# Mutating a minibinder against a sigma-54 dependent transcriptional regulator

The target was a sigma-54 dependent transcriptional regulator from Erythrobacteraceae, possibly just one domain of the protein.

Target sequence: MSQETHPTVVIVEDDPILSFMMGEMCRSAGFPVAGSAVSANEAMRLVEWEKPDFLILDFNLEGDRNGLELISEAKERHPKLSTILVTAWDINDIASRMEGKQPDRILRKPVLPHVLMEVIEHIQELRELASAQVALEPSMAASPGRSH

The site was a largely hydrophobic patch formed by two helices and their neighboring loops. One target helix supplied I17, L18, F20, M21, E24, M25 and S28, with D15 just ahead of it. A loop from K109 to L112 led into the other, which carried P113, H114, M117 and E121.

The 73-residue starting binder: SIEEKIEKLEEMLESDDMDFDEAWILFFELSDELKALAFEGFDNDDFKRYLVAFFALLNRYAEKYEEKRRKRR

The binder lay across this patch with its second and third helices. Each round mutated the template, meaning the best design so far, and was compared with it. Nothing was measured: the structures were computed, and each mutation's effect was judged from the predicted interface.

## Round 1: A62M

A62M scored above the starting design and became the template. In the binder's third helix, alanine had only grazed the target's E24 and S28, whereas methionine packed against E24. The longer, flexible side chain probably filled spare room. The gain came despite a few losses elsewhere, including the salt bridge from binder K35 to target D15.

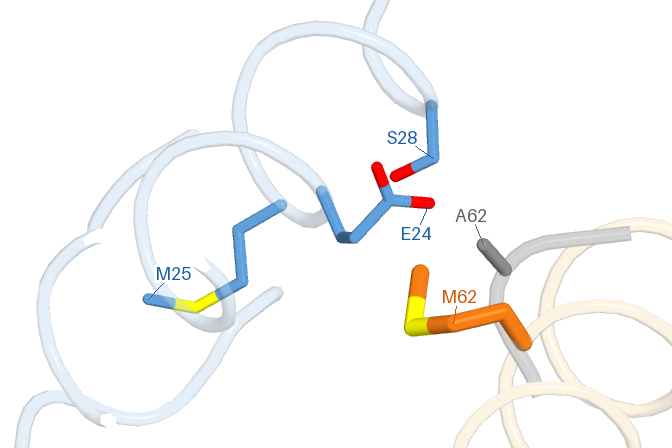
A62M beside target E24, M25 and S28, with the old side chain in gray, the new one in orange and target residues in blue. The close-ups each come from a single predicted structure, whose polar contacts are dashed; the text counts only contacts that most of the models share.

## Round 2: W24I+F28E

With W24I+F28E, predicted binding was far weaker, and no reliable pose emerged. Both positions lay in the second helix. Tryptophan had covered the target's M21, M25, L112 and P113 and hydrogen-bonded to its V111 backbone, while phenylalanine had rested on target L18, K109 and P110. Shrinking one aromatic and replacing the other with a charge presumably stripped away too much hydrophobic contact.

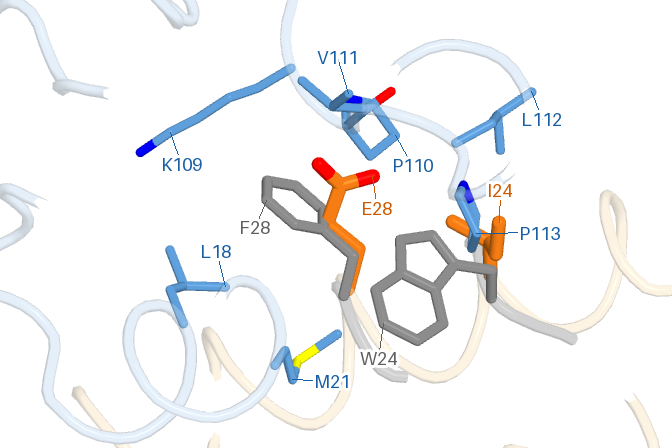
W24I+F28E laid onto the template's pose, with target L18, M21 and K109 through P113.

## Round 3: L51D+F54H

L51D+F54H scored far below the template, and the binder could not be placed with confidence. In the third helix, L51 had brushed the target's I17, and F54 had packed on that residue and on target M21. Those nonpolar side chains offered no partner for an aspartate or histidine, though this round could not apportion the damage.

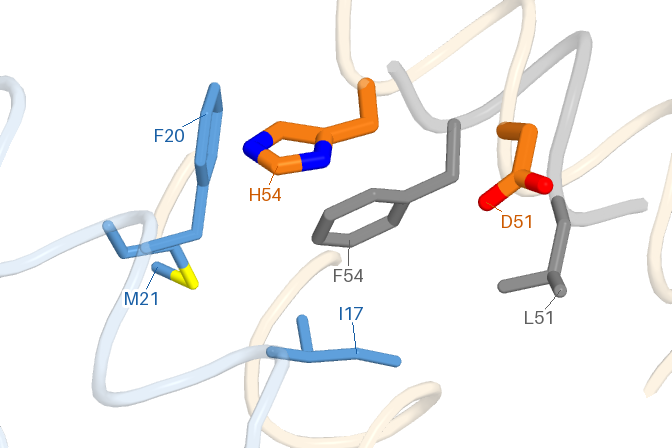
L51D+F54H laid onto the template's pose, near target I17, F20 and M21.

## Round 4: W24F+F28Y+F55K+N59R

W24F+F28Y+F55K+N59R was predicted to strengthen binding, and all four mutations were carried forward. Phenylalanine at 24 kept the tryptophan's packing partners while giving up its hydrogen bond. Tyrosine at 28 retained the old contacts and added the target's M21.

On the third helix, lysine at 55 still lay against target F20, presumably through its aliphatic stem. Asparagine at 59 had made no lasting contact, but arginine formed a salt bridge with target E24. That charge pair was a plausible contributor, although no single mutation could be credited.

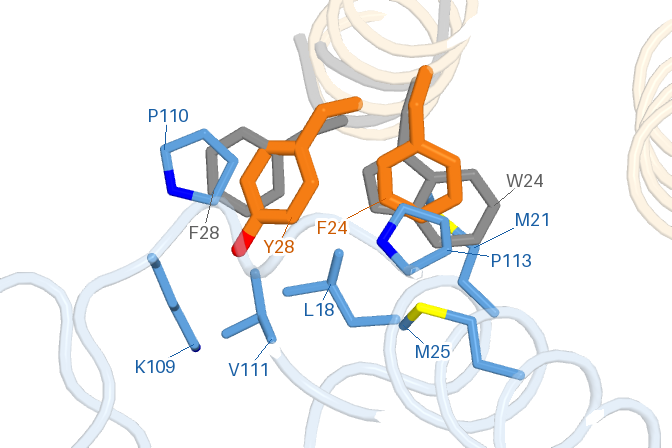
W24F and F28Y among target L18, M21, M25, K109, P110, V111 and P113.

## Round 5: F24E+L58I

Predicted binding fell sharply with F24E+L58I, leaving no trustworthy pose. The ring at 24 had sat among the target's M21, M25, L112 and P113, where burying a carboxylate would probably be costly. Leucine at 58 had packed on target F20, M21 and E24, and a beta-branched isoleucine may have fitted there less well.

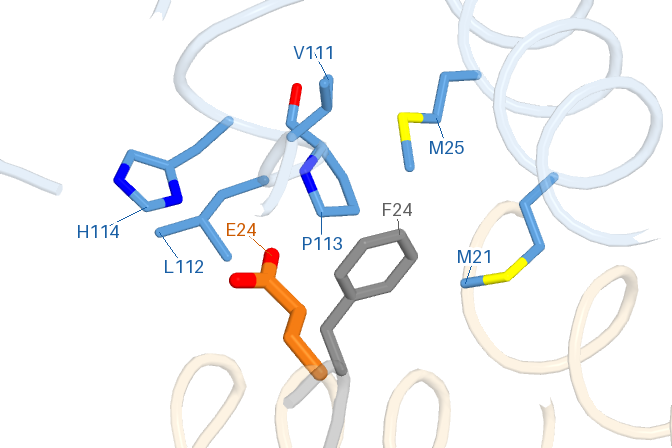
F24E with target M21, M25 and V111 through H114.

## Round 6: Y28R+K55E

Y28R+K55E was expected to hurt badly, and its binding pose was unresolved. Tyrosine had spanned the target's L18, M21, K109 and P110, so arginine would have traded a ring for a positive charge near a lysine. At 55, glutamate would have put a negative charge beside target F20, on the helix bearing the acidic E24. Either could have contributed.

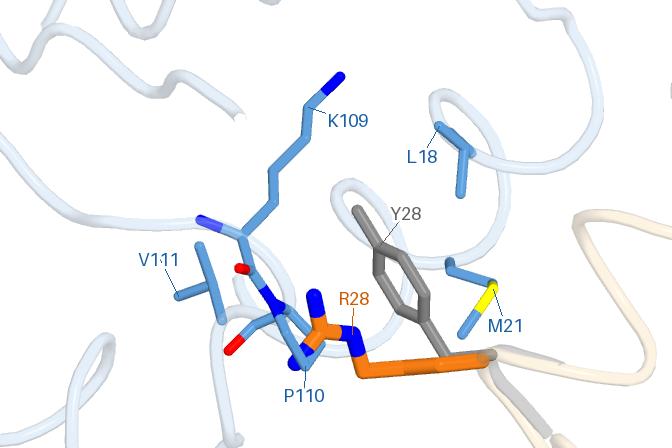
Y28R laid onto the template's pose, near target L18, M21, K109, P110 and V111.

## Round 7: D16E+K55I+Y65L+E66A

D16E+K55I+Y65L+E66A scored about level with the template, which was retained. Binder loop position 16 made no stable target contact with either residue, and isoleucine at 55 packed on target F20 as lysine had. Leucine at 65 kept the target's P113 and M117 but lost the tyrosine's packing and backbone hydrogen bond with H114. Alanine at 66 gave up a hydrogen bond to target S28. Unless something offset their loss, these two bonds apparently counted for little.

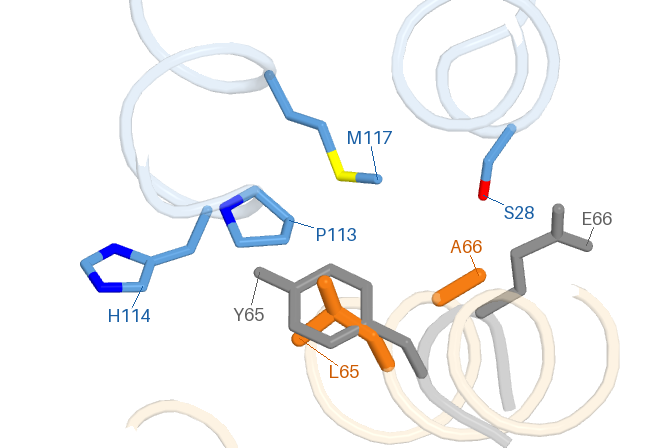
Y65L and E66A beside target S28, P113, H114 and M117.

## Round 8: L58F+E66V

Predicted binding was stronger with L58F+E66V, and this pair joined the template. Phenylalanine at 58 met the same target residues as leucine, F20, M21 and E24, but offered them a broader surface. Valine at 66 packed on target S28 without the glutamate's hydrogen bond.

Nearby, binder F24 gained contact with target V111, binder F54 with target F20, and binder M62 with target P113, while binder D21 left target L112. This suggested a snugger hydrophobic core, though the two mutations were not tested separately.

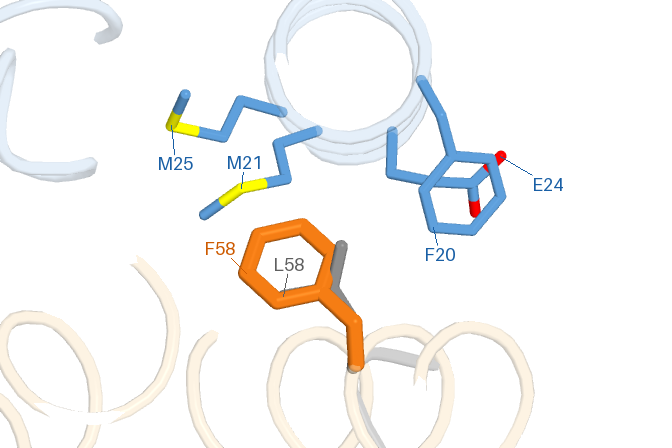
L58F against target F20, M21, E24 and M25.

## Round 9: I25L+F27R+F54W+F58A

I25L+F27R+F54W+F58A scored far below the template and yielded no dependable pose. In the second helix, I25 had packed on target P110 and F27 had only skimmed target M21. In the third, F54 and F58 had together covered the target's I17, F20, M21 and E24. Alanine at 58 probably left a hole, while tryptophan at 54 may have been too bulky and arginine at 27 brought charge near the core.

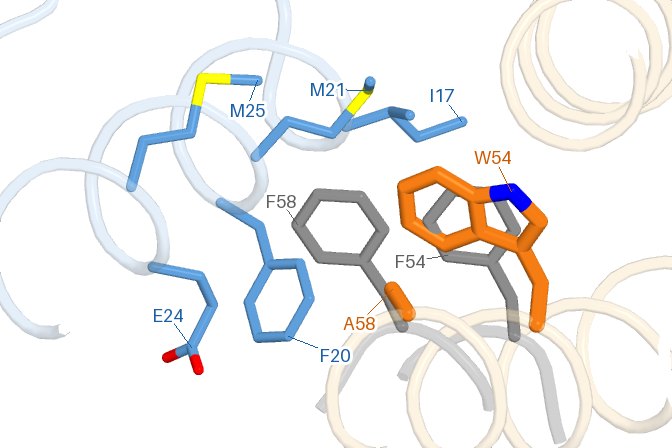
F54W and F58A with target I17, F20, M21, E24 and M25.

## Round 10: D32G+Y65L

D32G+Y65L left predicted binding essentially unchanged and was not adopted. Second-helix position 32 had no persistent target contact before or after. Leucine at 65 kept only target P113, losing H114 and M117, which again suggested that the tyrosine's extra reach was dispensable.

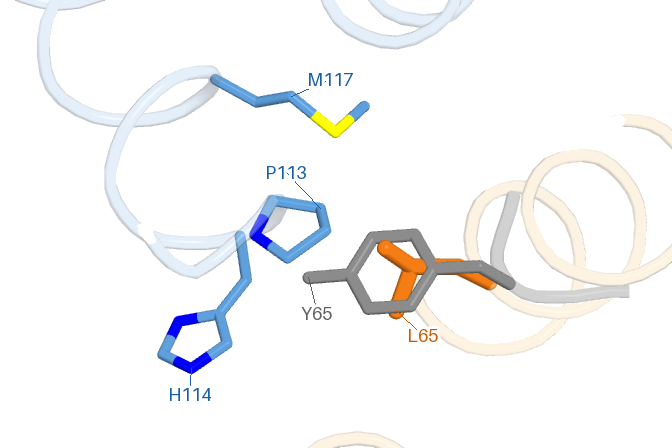
Y65L next to target P113, H114 and M117.

## Round 11: F54Y+F58M

F54Y+F58M was predicted to weaken binding. Tyrosine at 54 held on to the target's I17 but lost F20 and M21, perhaps because its hydroxyl was awkward to accommodate. Methionine at 58 kept all three of the phenylalanine's partners, though without a flat ring to lay against them. A new hydrogen bond from binder Y28 to the target's V111 backbone did not make up the difference.

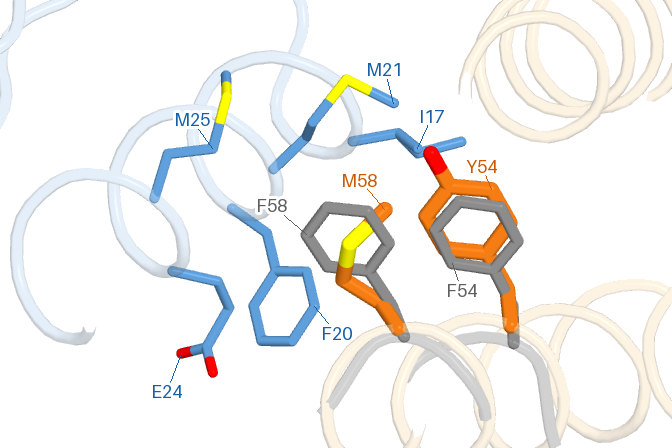
F54Y and F58M beside target I17, F20, M21, E24 and M25.

## Round 12: S31G+F54Y+R59L+Y61F

The combination S31G+F54Y+R59L+Y61F scored below the template. Tyrosine at 54 again touched only the target's I17. Leucine at 59 packed on target F20 and E24 but could not replace the arginine's salt bridge. Glycine at 31 and phenylalanine at 61 had only marginal contact with target I17 and P113, respectively. The cost may have been spread over several of these losses.

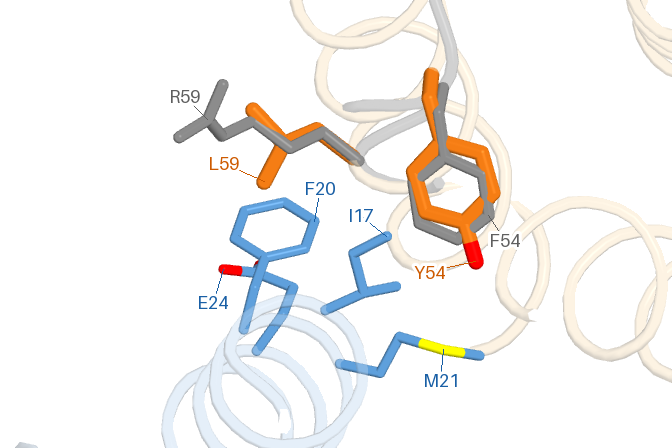
F54Y and R59L near target I17, F20, M21 and E24.

## Round 13: F24W+S31M

For F24W+S31M, predicted binding was weaker. Tryptophan at 24 kept all the phenylalanine's partners, and methionine at 31 extended beyond the target's I17 to L18 and M21. Meanwhile, binder Y28 lost target L18 and binder F54 lost target F20. The larger side chains may have crowded their neighbors, so touching more residues need not mean a better fit.

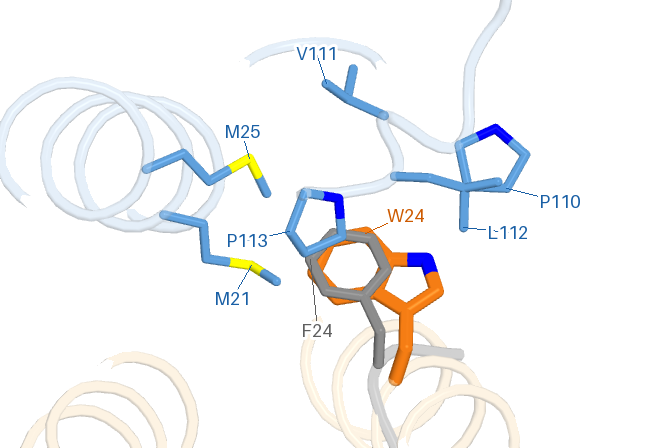
F24W among target M21, M25 and P110 through P113.

## Round 14: F24L+F58I

F24L+F58I was expected to hurt binding. Leucine at 24 retained the target's L112 and P113 but no longer reached M21, M25 or V111. Isoleucine at 58 kept target F20 and M21 and lost E24. Both replacements were hydrophobic, so the likely shortfall was in size and shape.

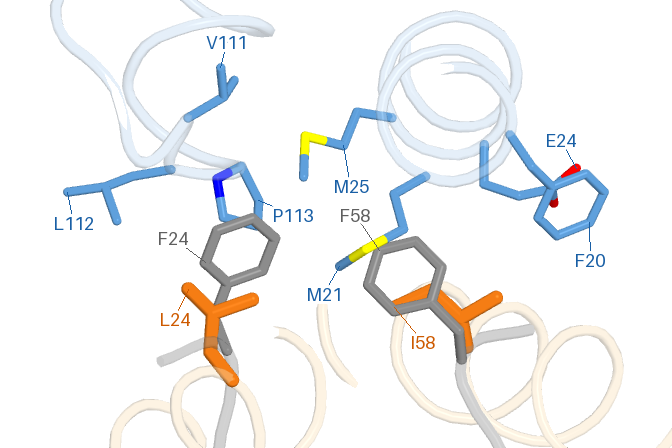
F24L and F58I with target F20, M21, E24, M25, V111, L112 and P113.

## Round 15: K55I+Y65L

K55I+Y65L made no appreciable difference to predicted binding, and the template stayed. Isoleucine took over the lysine's contact with target F20, suggesting that position 55 did not need a positive charge. Leucine at 65 withdrew to target P113 alone. Binder D21 picked up target L112 and a hydrogen bond to H114, which may have compensated.

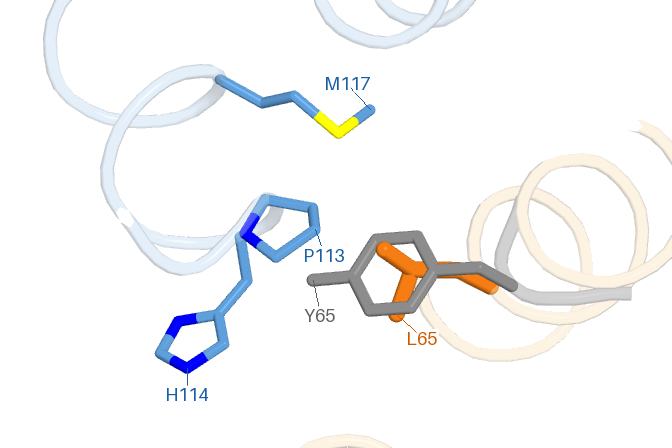
Y65L alongside target P113, H114 and M117.

## Round 16: M62Y

On its own, M62Y was predicted to weaken binding greatly. Tyrosine packed on the same target residues as methionine, M25, S28 and P113, so the contacts did not explain the drop. Since methionine had also outscored alanine here, the space may have suited a flexible chain but not a rigid ring with a hydroxyl.

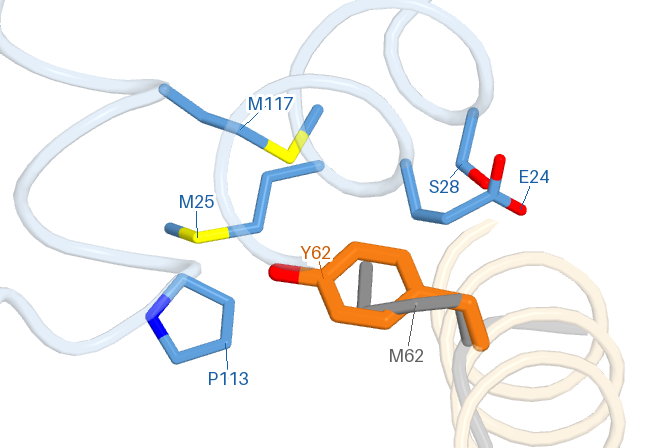
M62Y surrounded by target E24, M25, S28, P113 and M117.

## Round 17: F54H+Y65L

F54H+Y65L scored on a par with the template and was not kept. Histidine at 54 retained only the target's M21 and leucine at 65 only its P113, while binder D21 again engaged target L112 and H114. Tolerance of histidine pointed to L51D as the likelier cause of the drop in round 3, although the template had since changed. It also showed that lost contacts at 54 could not alone explain the tyrosine variants.

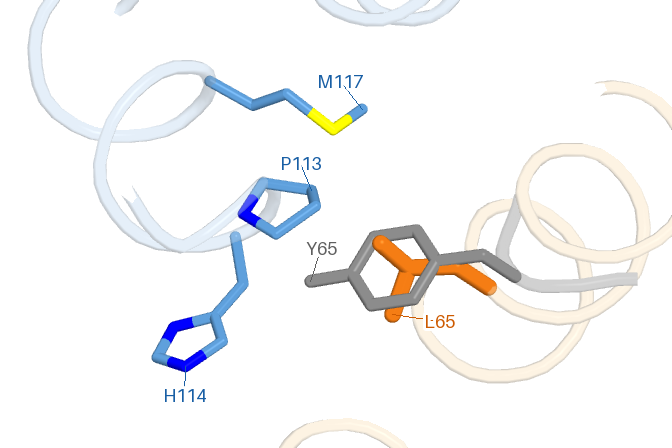
Y65L shown with target P113, H114 and M117.

## The final design

The best design overall came from round 8 and carried W24F+F28Y+F55K+L58F+N59R+A62M+E66V. It scored far above the start, with a confidently predicted interface.

Final sequence: SIEEKIEKLEEMLESDDMDFDEAFILFYELSDELKALAFEGFDNDDFKRYLVAFKALFRRYMEKYVEKRRKRR

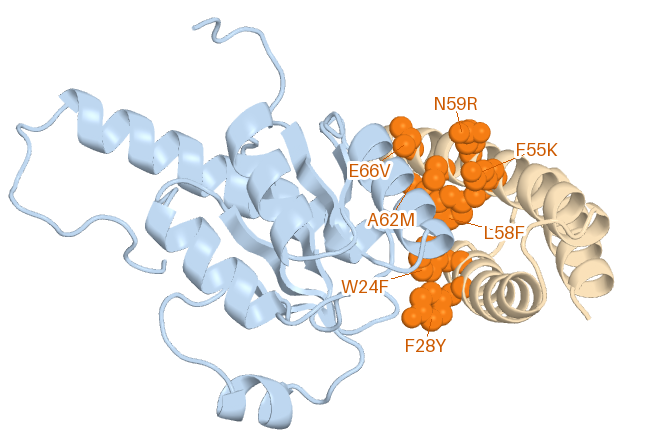
The final complex, with the target in pale blue, the binder in pale orange and side chains that differ from the start as orange spheres.

## What this target wants

The predictions favored a closely fitted hydrophobic core. That meant phenylalanine at binder position 24, against the target's M21, M25 and V111 through P113, and another at 58, over its F20, M21 and E24. An aromatic at binder 28 covered target L18 and P110, while leucine at 51 and a small residue at 31 suited target I17. Phenylalanine served at binder 54, with histidine tolerated. The clearest single preference was methionine at binder 62, over both alanine and tyrosine.

Around the rim, the best model paired binder R59 with target E24, binder K35 with target D15 and binder R69 with target E121, though no salt bridge was tested alone. Binder 55 accepted lysine or isoleucine, 65 tyrosine or leucine, and 66 did not appear to need its hydrogen bond.

The predictions argued most directly against tyrosine at binder 62. They also disfavored charges at binder 24, 28 and 51, glutamate at 55, non-aromatic replacements for the rings at 24 and 58, extra bulk at 31, and tyrosine or tryptophan at 54, although each of those was seen only alongside other mutations.